Designing a nanobody against a bacterial endonuclease

The target is a bacterial endonuclease, or possibly one domain of it, with this sequence: MSWSVYIILCSDDSLYTGISTDVERRFHQHQTGKGAKYFRSRQPQKIVFLDTGHCHSSAAQLEMQIKKMKRIDKARLISTRNTQVTEEK

Its site combines strands with neighbouring helices and loops. The binder is a nanobody that starts as: QVQLQESGGGLVQPGGSLRLSCAASGLTSGLLFMSWYRQAPGKERELVATTNLATGSTQYADSVKGRFTISRDNAKNTVSLQMNSLKPEDTAVYYCNLQRVRDNRLTNYWGQGTQVTVSS

Computed backbone of the complex, before any changes:
Amino acid sequence: MSWSVYIILCSDDSLYTGISTDVERRFHQHQTGKGAKYFRSRQPQKIVFLDTGHCHSSAAQLEMQIKKMKRIDKARLISTRNTQVTEEK
Amino acid sequence: QVQLQESGGGLVQPGGSLRLSCAASGLTSGLLFMSWYRQAPGKERELVATTNLATGSTQYADSVKGRFTISRDNAKNTVSLQMNSLKPEDTAVYYCNLQRVRDNRLTNYWGQGTQVTVSS
Repeated sequence: MSWSVYIILCSDDSLYTGISTDVERRFHQHQTGKGAKYFRSRQPQKIVFLDTGHCHSSAAQLEMQIKKMKRIDKARLISTRNTQVTEEK
Repeated sequence: QVQLQESGGGLVQPGGSLRLSCAASGLTSGLLFMSWYRQAPGKERELVATTNLATGSTQYADSVKGRFTISRDNAKNTVSLQMNSLKPEDTAVYYCNLQRVRDNRLTNYWGQGTQVTVSS
């Protein structure tokens, strides 16, 4: 089961870091009050970072590293990861 | 296939207004966010405004709050950015962005960009 590390831009301009095996479902849980306590006082607005393909332990380690970053370093991480990927149908 | 088409850029005097539009086609399922980004010469692309296509919730960069408004035409898959009280520092290429999250994958689609120049 593959784990993803994600960052959410919140309504108060804060950045929330988490891990999940299903980011779409987890975002919905945060949005509807069934997720993290952090979202009791703010709304999740947008996923701004997603890094997938982890085992649980590597996701948790990256999550911890990101949580320790200053805002400017998080912004750089988000900017460098937002490479365009074209999805064909 | 997803395609984005921006329009509405131009030259305007300080204090003036412009309205940018982004028409999206080929939209699919998933978590969908539409946003405006901007990039001035020599600077990194920065988020200006974003909206969640499902809920309509919006958020703005601090530098544009109170001056810019993002809105959506539900019937036409068009997102607009109303830019009022424009300043020279708003000069940039403005890009429409669609972000799709589905199956633990984040995909970004970008428009071609439209130039906004604020000059006296």

Residues are numbered sequentially along each chain, not by an antibody scheme. Every statement about binding here comes from a computed assessment of a modelled interface, so neither structures nor outcomes are measured.

At the outset, the binder's three variable loops, CDR1, CDR2 and CDR3, gather around the target strand carrying Gln45, Lys46 and Ile47 and the helix carrying Val23, Glu24 and Phe27. Each mutant alters the working design, meaning the best binder so far, and is compared with it.

What does p.Gln59Leu do in CDR2? It is expected to enhance affinity, and it enters the working design. Glutamine lies against target Leu9, Ser11 and Gln45 and hydrogen-bonds to Asp13 and the Cys10 backbone. Leucine gives up those bonds but still meets Leu9 and Gln45, suggesting that a nonpolar fit is worth more here.

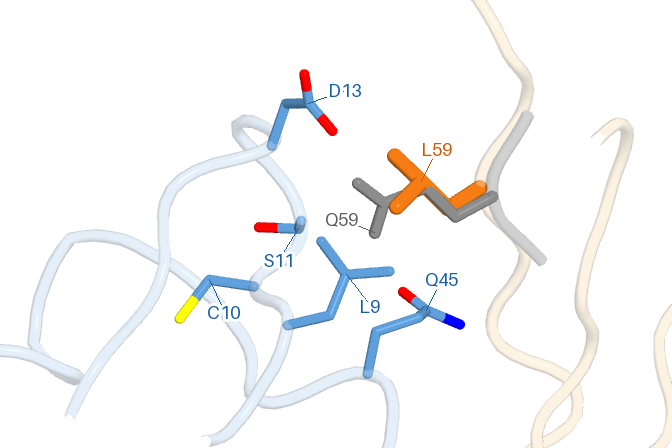
The p.Gln59Leu change, with the old side chain gray, the new one orange, and target Leu9, Cys10, Ser11, Asp13 and Gln45 blue. Here and below, any dashes link polar atoms that lie close in one sampled model; the discussion ignores those that don't recur across predictions.

How does p.Ser57Asp fare in the same loop? Predicted affinity is far lower, so serine stays. Serine hydrogen-bonds to target Gln45, whereas the aspartate mutant cannot be placed reliably on the target. A negative charge may be costly to accommodate here.

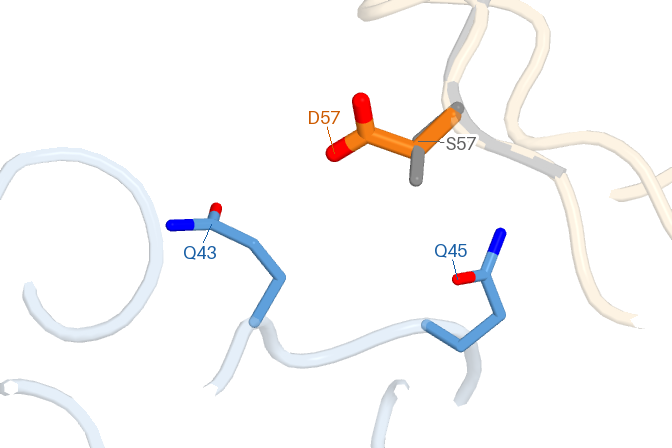
The p.Ser57Asp change, overlaid on the earlier pose beside target Gln43 and Gln45.

What follows from p.Asn104Thr with p.Leu106Pro in CDR3? The mutant is expected to be a much weaker binder and is set aside. Binder Asn104 bonds to the target backbone at Thr21 and Val23, while binder Leu106 rests on target Ile47 and Leu50. The mutant's placement is uncertain. Threonine may miss those bonds, or proline may distort the loop.

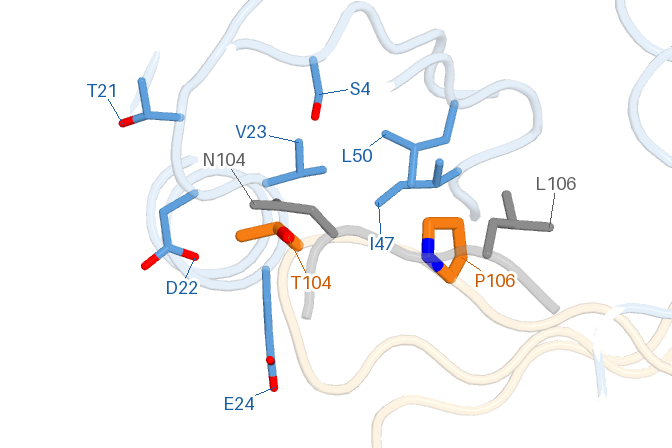
The p.Asn104Thr and p.Leu106Pro changes, with target residues including Thr21, Val23, Ile47 and Leu50.

What about p.Arg105Tyr, between those positions? It is predicted to be deleterious and is dropped. Both side chains only graze target Leu50, so the contacts do not explain the loss.

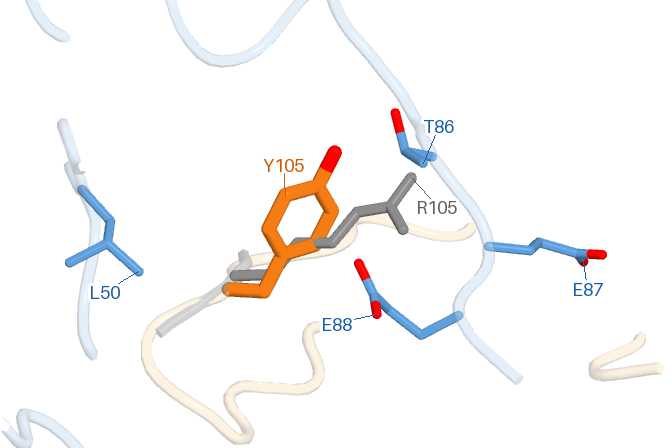
The p.Arg105Tyr change near target Leu50, Thr86, Glu87 and Glu88.

How do p.Phe33Leu in CDR1 and p.Tyr109Asn in CDR3 act together? They are expected to reduce affinity sharply, and neither is kept. Binder Phe33 sits against target Phe27, Gln45 and Lys46, while binder Tyr109 has no lasting target contact. No dependable complex emerges for the mutant. Losing the ring at 33 is a plausible cause, but Tyr109 could also support the loop.

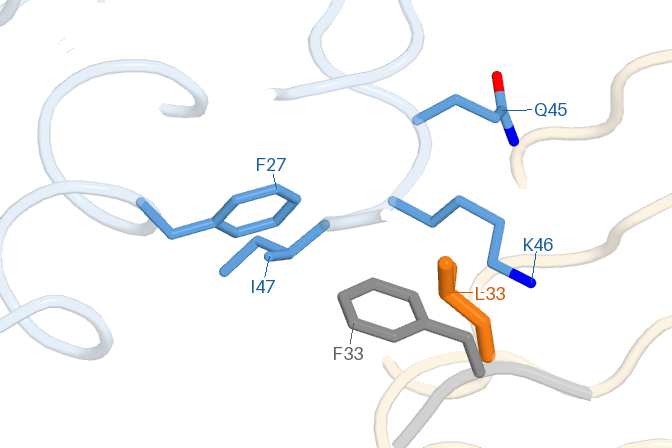
The p.Phe33Leu change, overlaid on the earlier pose by target Phe27, Gln45, Lys46 and Ile47.

What happens with p.Asn104Asp and p.Leu106Ser? Predicted affinity is much lower, and the working design stands. The original backbone bonds and nonpolar packing give way to an uncertain binding arrangement. Aspartate lacks asparagine's side-chain hydrogen-bond donor, and serine lacks leucine's oily bulk, so either could be responsible.

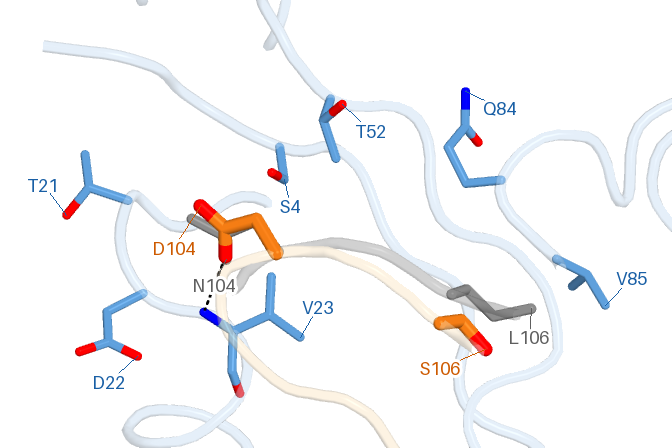
The p.Asn104Asp and p.Leu106Ser changes, with target residues including Thr21, Asp22, Val23 and Thr52.

What comes of pairing p.Phe33Trp with p.Ser57Ala? This mutant is expected to be a much stronger binder and becomes the working design. Tryptophan keeps phenylalanine's contact with target Phe27 and Lys46, reaches Ile47, and hydrogen-bonds to the Gln45 backbone, which a phenyl ring cannot do. Binder Ala57 holds target Gln45 through its own backbone, while a bond from framework Tyr37 to target Lys46 disappears. This pair alone cannot show which change matters.

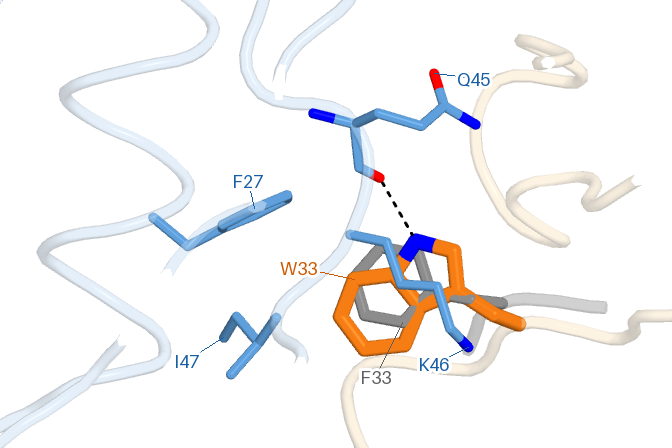
The p.Phe33Trp change among target Phe27, Gln45, Lys46 and Ile47.

What if p.Trp33Phe is combined with p.Thr58Ala in CDR2? The pair is predicted to be strongly deleterious and is discarded. Phenylalanine touches target Phe27 and Gln45 but loses Lys46, Ile47 and the backbone bond. Binder position 58 only brushes target Gln45 either way. Binder Ala57, Asp103 and Leu106 also lose contacts with target Gln45, Glu24 and Phe49, respectively, which suggests a wider loosening.

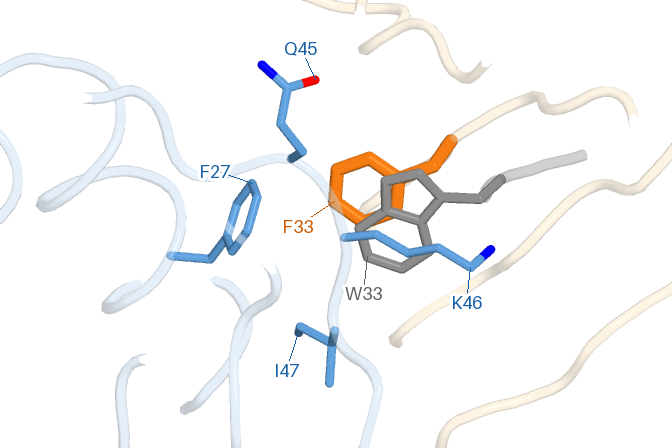
The p.Trp33Phe change beside target Phe27, Gln45, Lys46 and Ile47.

What does p.Ala57Ser do alone? It is predicted to be neutral, so alanine remains. Serine keeps the backbone bond to target Gln45 and adds one from its hydroxyl, without evident benefit. Since these small residues are interchangeable here, the earlier large gain is best attributed to binder Trp33.

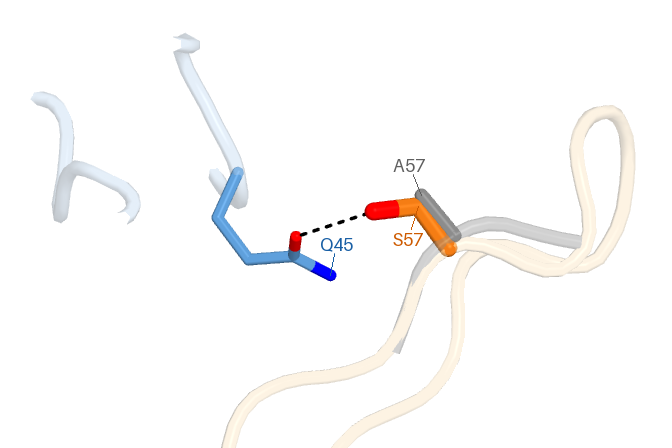
The p.Ala57Ser change next to target Gln45.

How does the design respond to p.Gly26Asp in CDR1 with p.Asn108Gln in CDR3? Predicted affinity is lower, and both are left behind. Position 26 has no consistent target contact in either form. Glutamine at 108 keeps the bond to target Asn82 and adds contact with Val85, and binder Tyr37 and Gln99 gain contacts with target Lys46. However, binder Thr50, Ala57 and Leu106 lose theirs with target Lys46, Gln45 and Phe49, respectively, which may outweigh the gains.

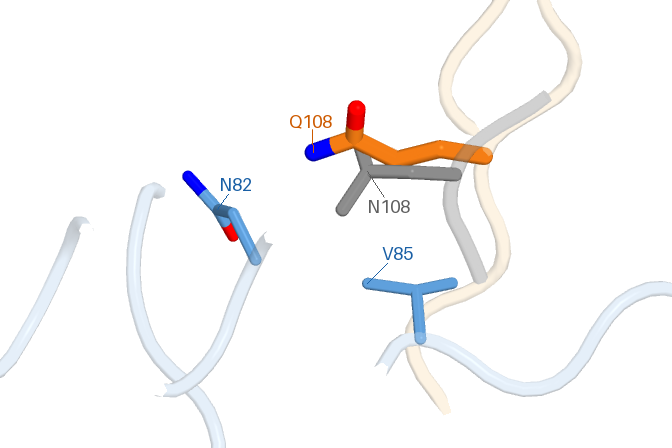
The p.Asn108Gln change with target Asn82 and Val85.

And p.Ala57Ser together with p.Thr58Ala? Predicted affinity is about the same, leaving the working design as it is. Serine again adds a bond to target Gln45, which position 58 skims before and after. Alanine at 58 thus seems tolerated, pointing to removal of tryptophan as the cause of the loss when p.Thr58Ala accompanies p.Trp33Phe.

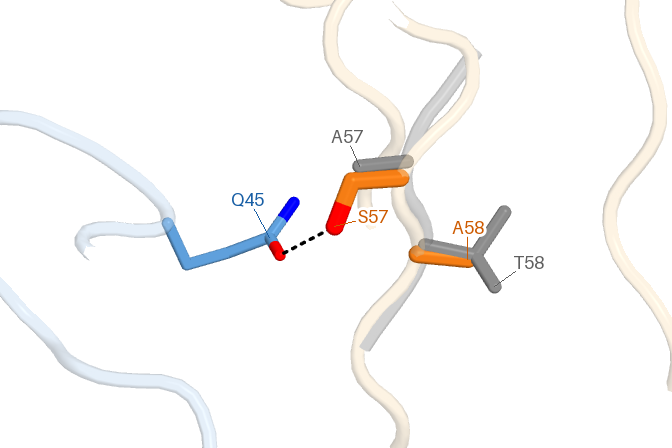
The p.Ala57Ser and p.Thr58Ala changes beside target Gln45.

What is the effect of p.Leu32Tyr in CDR1? It is expected to reduce affinity greatly and is not adopted. Neither residue holds a steady contact with the target, so the contacts offer no explanation. The larger ring might disturb the loop that presents binder Trp33.

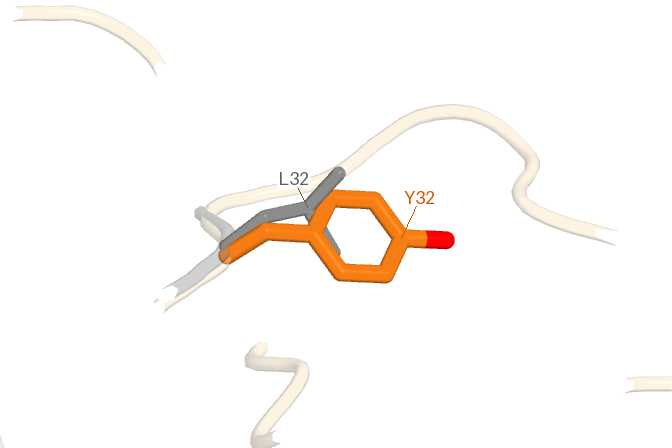
The p.Leu32Tyr change, with no target residue near enough to draw.

Where does p.Ala57Ser lead when joined by p.Gln99Thr in CDR3? The pair is predicted to be beneficial, and both changes are carried forward. Glutamine bonds to the backbone of target Ile47, whereas the shorter threonine lies against target Lys46 and hydrogen-bonds to it. Binder Tyr37 regains its bond to that lysine as binder Thr50 loses contact with it. Serine adds its bond to target Gln45 but is neutral alone, so threonine probably supplies the gain.

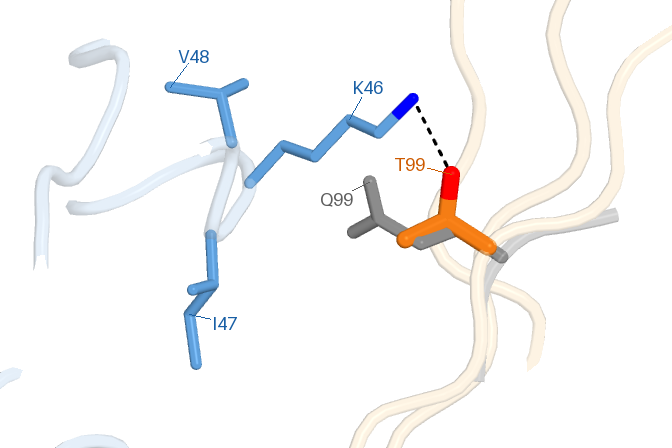
The p.Gln99Thr change by target Lys46, Ile47 and Val48.

How does p.Leu106Thr turn out? The mutant is expected to be a far weaker binder, so leucine is retained. Leucine now spans target Ile47, Val48, Phe49 and Leu50, while the threonine mutant finds no trustworthy pose. This nonpolar stretch seems to need a sizeable hydrophobic partner, consistent with the proline and serine mutants.

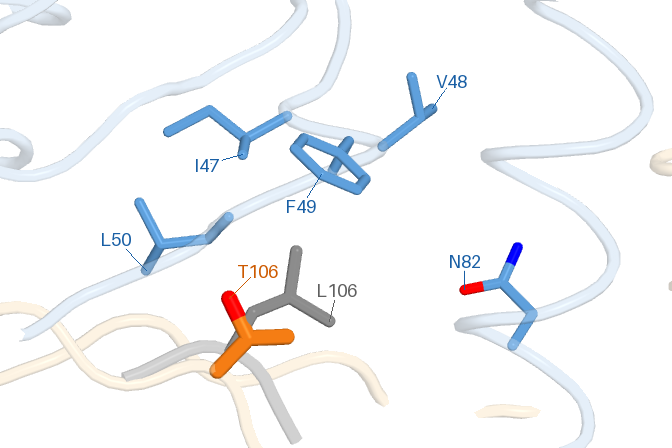
The p.Leu106Thr change with target Ile47, Val48, Phe49, Leu50 and Asn82.

What do p.Gly30Tyr in CDR1 and p.Arg102Ser in CDR3 bring? Predicted affinity is far lower, and neither is taken up. Both original residues lightly touch target Glu24. Serine still does, while tyrosine makes no stable contact. These small differences leave the result unexplained, though glycine's flexibility or arginine's charge near the glutamate may matter.

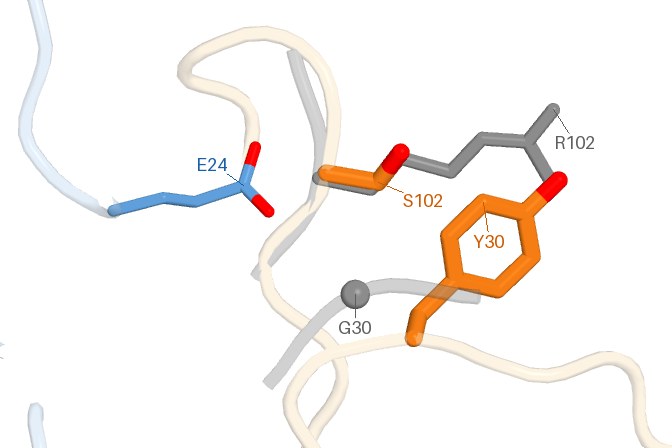
The p.Arg102Ser and p.Gly30Tyr changes around target Glu24.

What does p.Val101Leu do in CDR3? It is expected to reduce affinity, and valine stays. Valine rests on target Ile47, whereas the longer leucine meets Val23 and Glu24 on the target helix instead. Contact with the strand appears to be the more useful role.

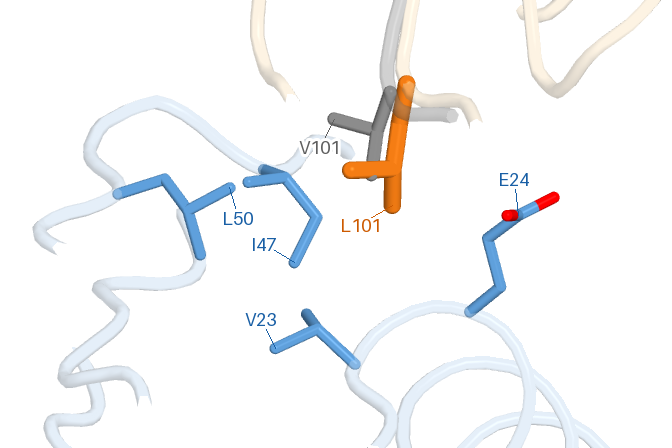
The p.Val101Leu change among target Val23, Glu24, Ile47 and Leu50.

How about p.Ser35Trp in CDR1? It is predicted to be highly deleterious and is rejected. Serine hydrogen-bonds to target Lys46, and with tryptophan the complex is no longer modelled with confidence. The bulky ring replaces that hydroxyl and probably crowds the lysine.

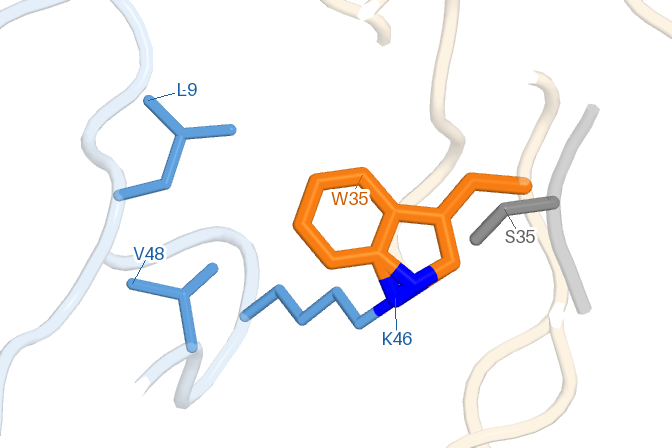
The p.Ser35Trp change near target Leu9, Lys46 and Val48.

What results from p.Leu59Ile with p.Thr99Leu? The mutant is expected to be a much weaker binder, so the working design is unchanged. Binder Leu59 covers target Leu9, Ser11 and Gln45, and binder Thr99 bonds to target Lys46, but the mutant has no reliable placement. Leucine at 99 cannot make that side-chain bond, and isoleucine's branching may fit poorly at 59. The two effects cannot be separated.

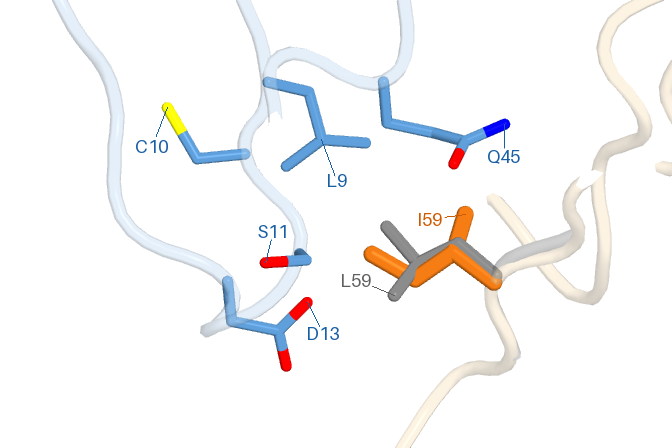
The p.Leu59Ile change, overlaid on the earlier pose with target Leu9, Cys10, Ser11, Asp13 and Gln45.

The best design overall carries p.Phe33Trp, p.Gln59Leu and p.Gln99Thr, with position 57 back at serine. Its interface is confidently modelled, and its predicted affinity is far higher than the starting design's. Its sequence is: QVQLQESGGGLVQPGGSLRLSCAASGLTSGLLWMSWYRQAPGKERELVATTNLATGSTLYADSVKGRFTISRDNAKNTVSLQMNSLKPEDTAVYYCNLTRVRDNRLTNYWGQGTQVTVSS

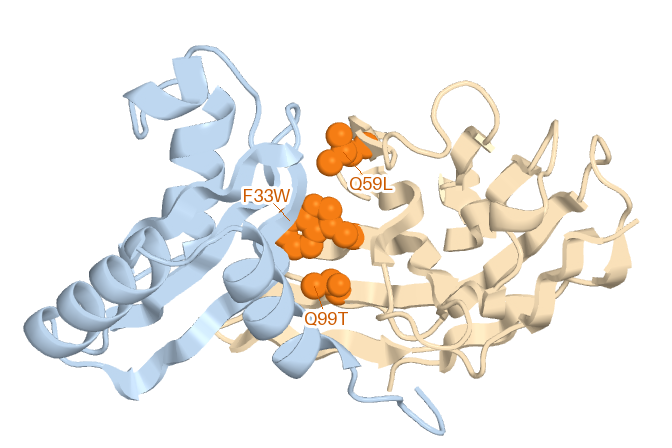
The final complex, with the target pale blue, the binder pale orange, and side chains that differ from the start as orange spheres.

What, then, does this target want from a binder? The predictions favor a close grip on the target strand from Gln45 to Leu50. Tryptophan at binder position 33 bridges that strand and target Phe27 while bonding to the strand's backbone. Leucine at 59 suits the patch around target Leu9, and valine at 101 and leucine at 106 cover the strand's nonpolar part. Target Lys46 is best met by polar partners, here binder Ser35, Tyr37, Asn97 and Thr99. Binder position 57 accepts small, uncharged serine or alanine, and Asn104 offers bonds to the target backbone, though its contribution is never isolated.

The predictions argue against bulk at binder position 35, negative charge at 57, a longer side chain at 101 and small polar residues at 106. They also advise care where the binder hardly meets the target, since tyrosine at either 32 or 105 lowers predicted affinity.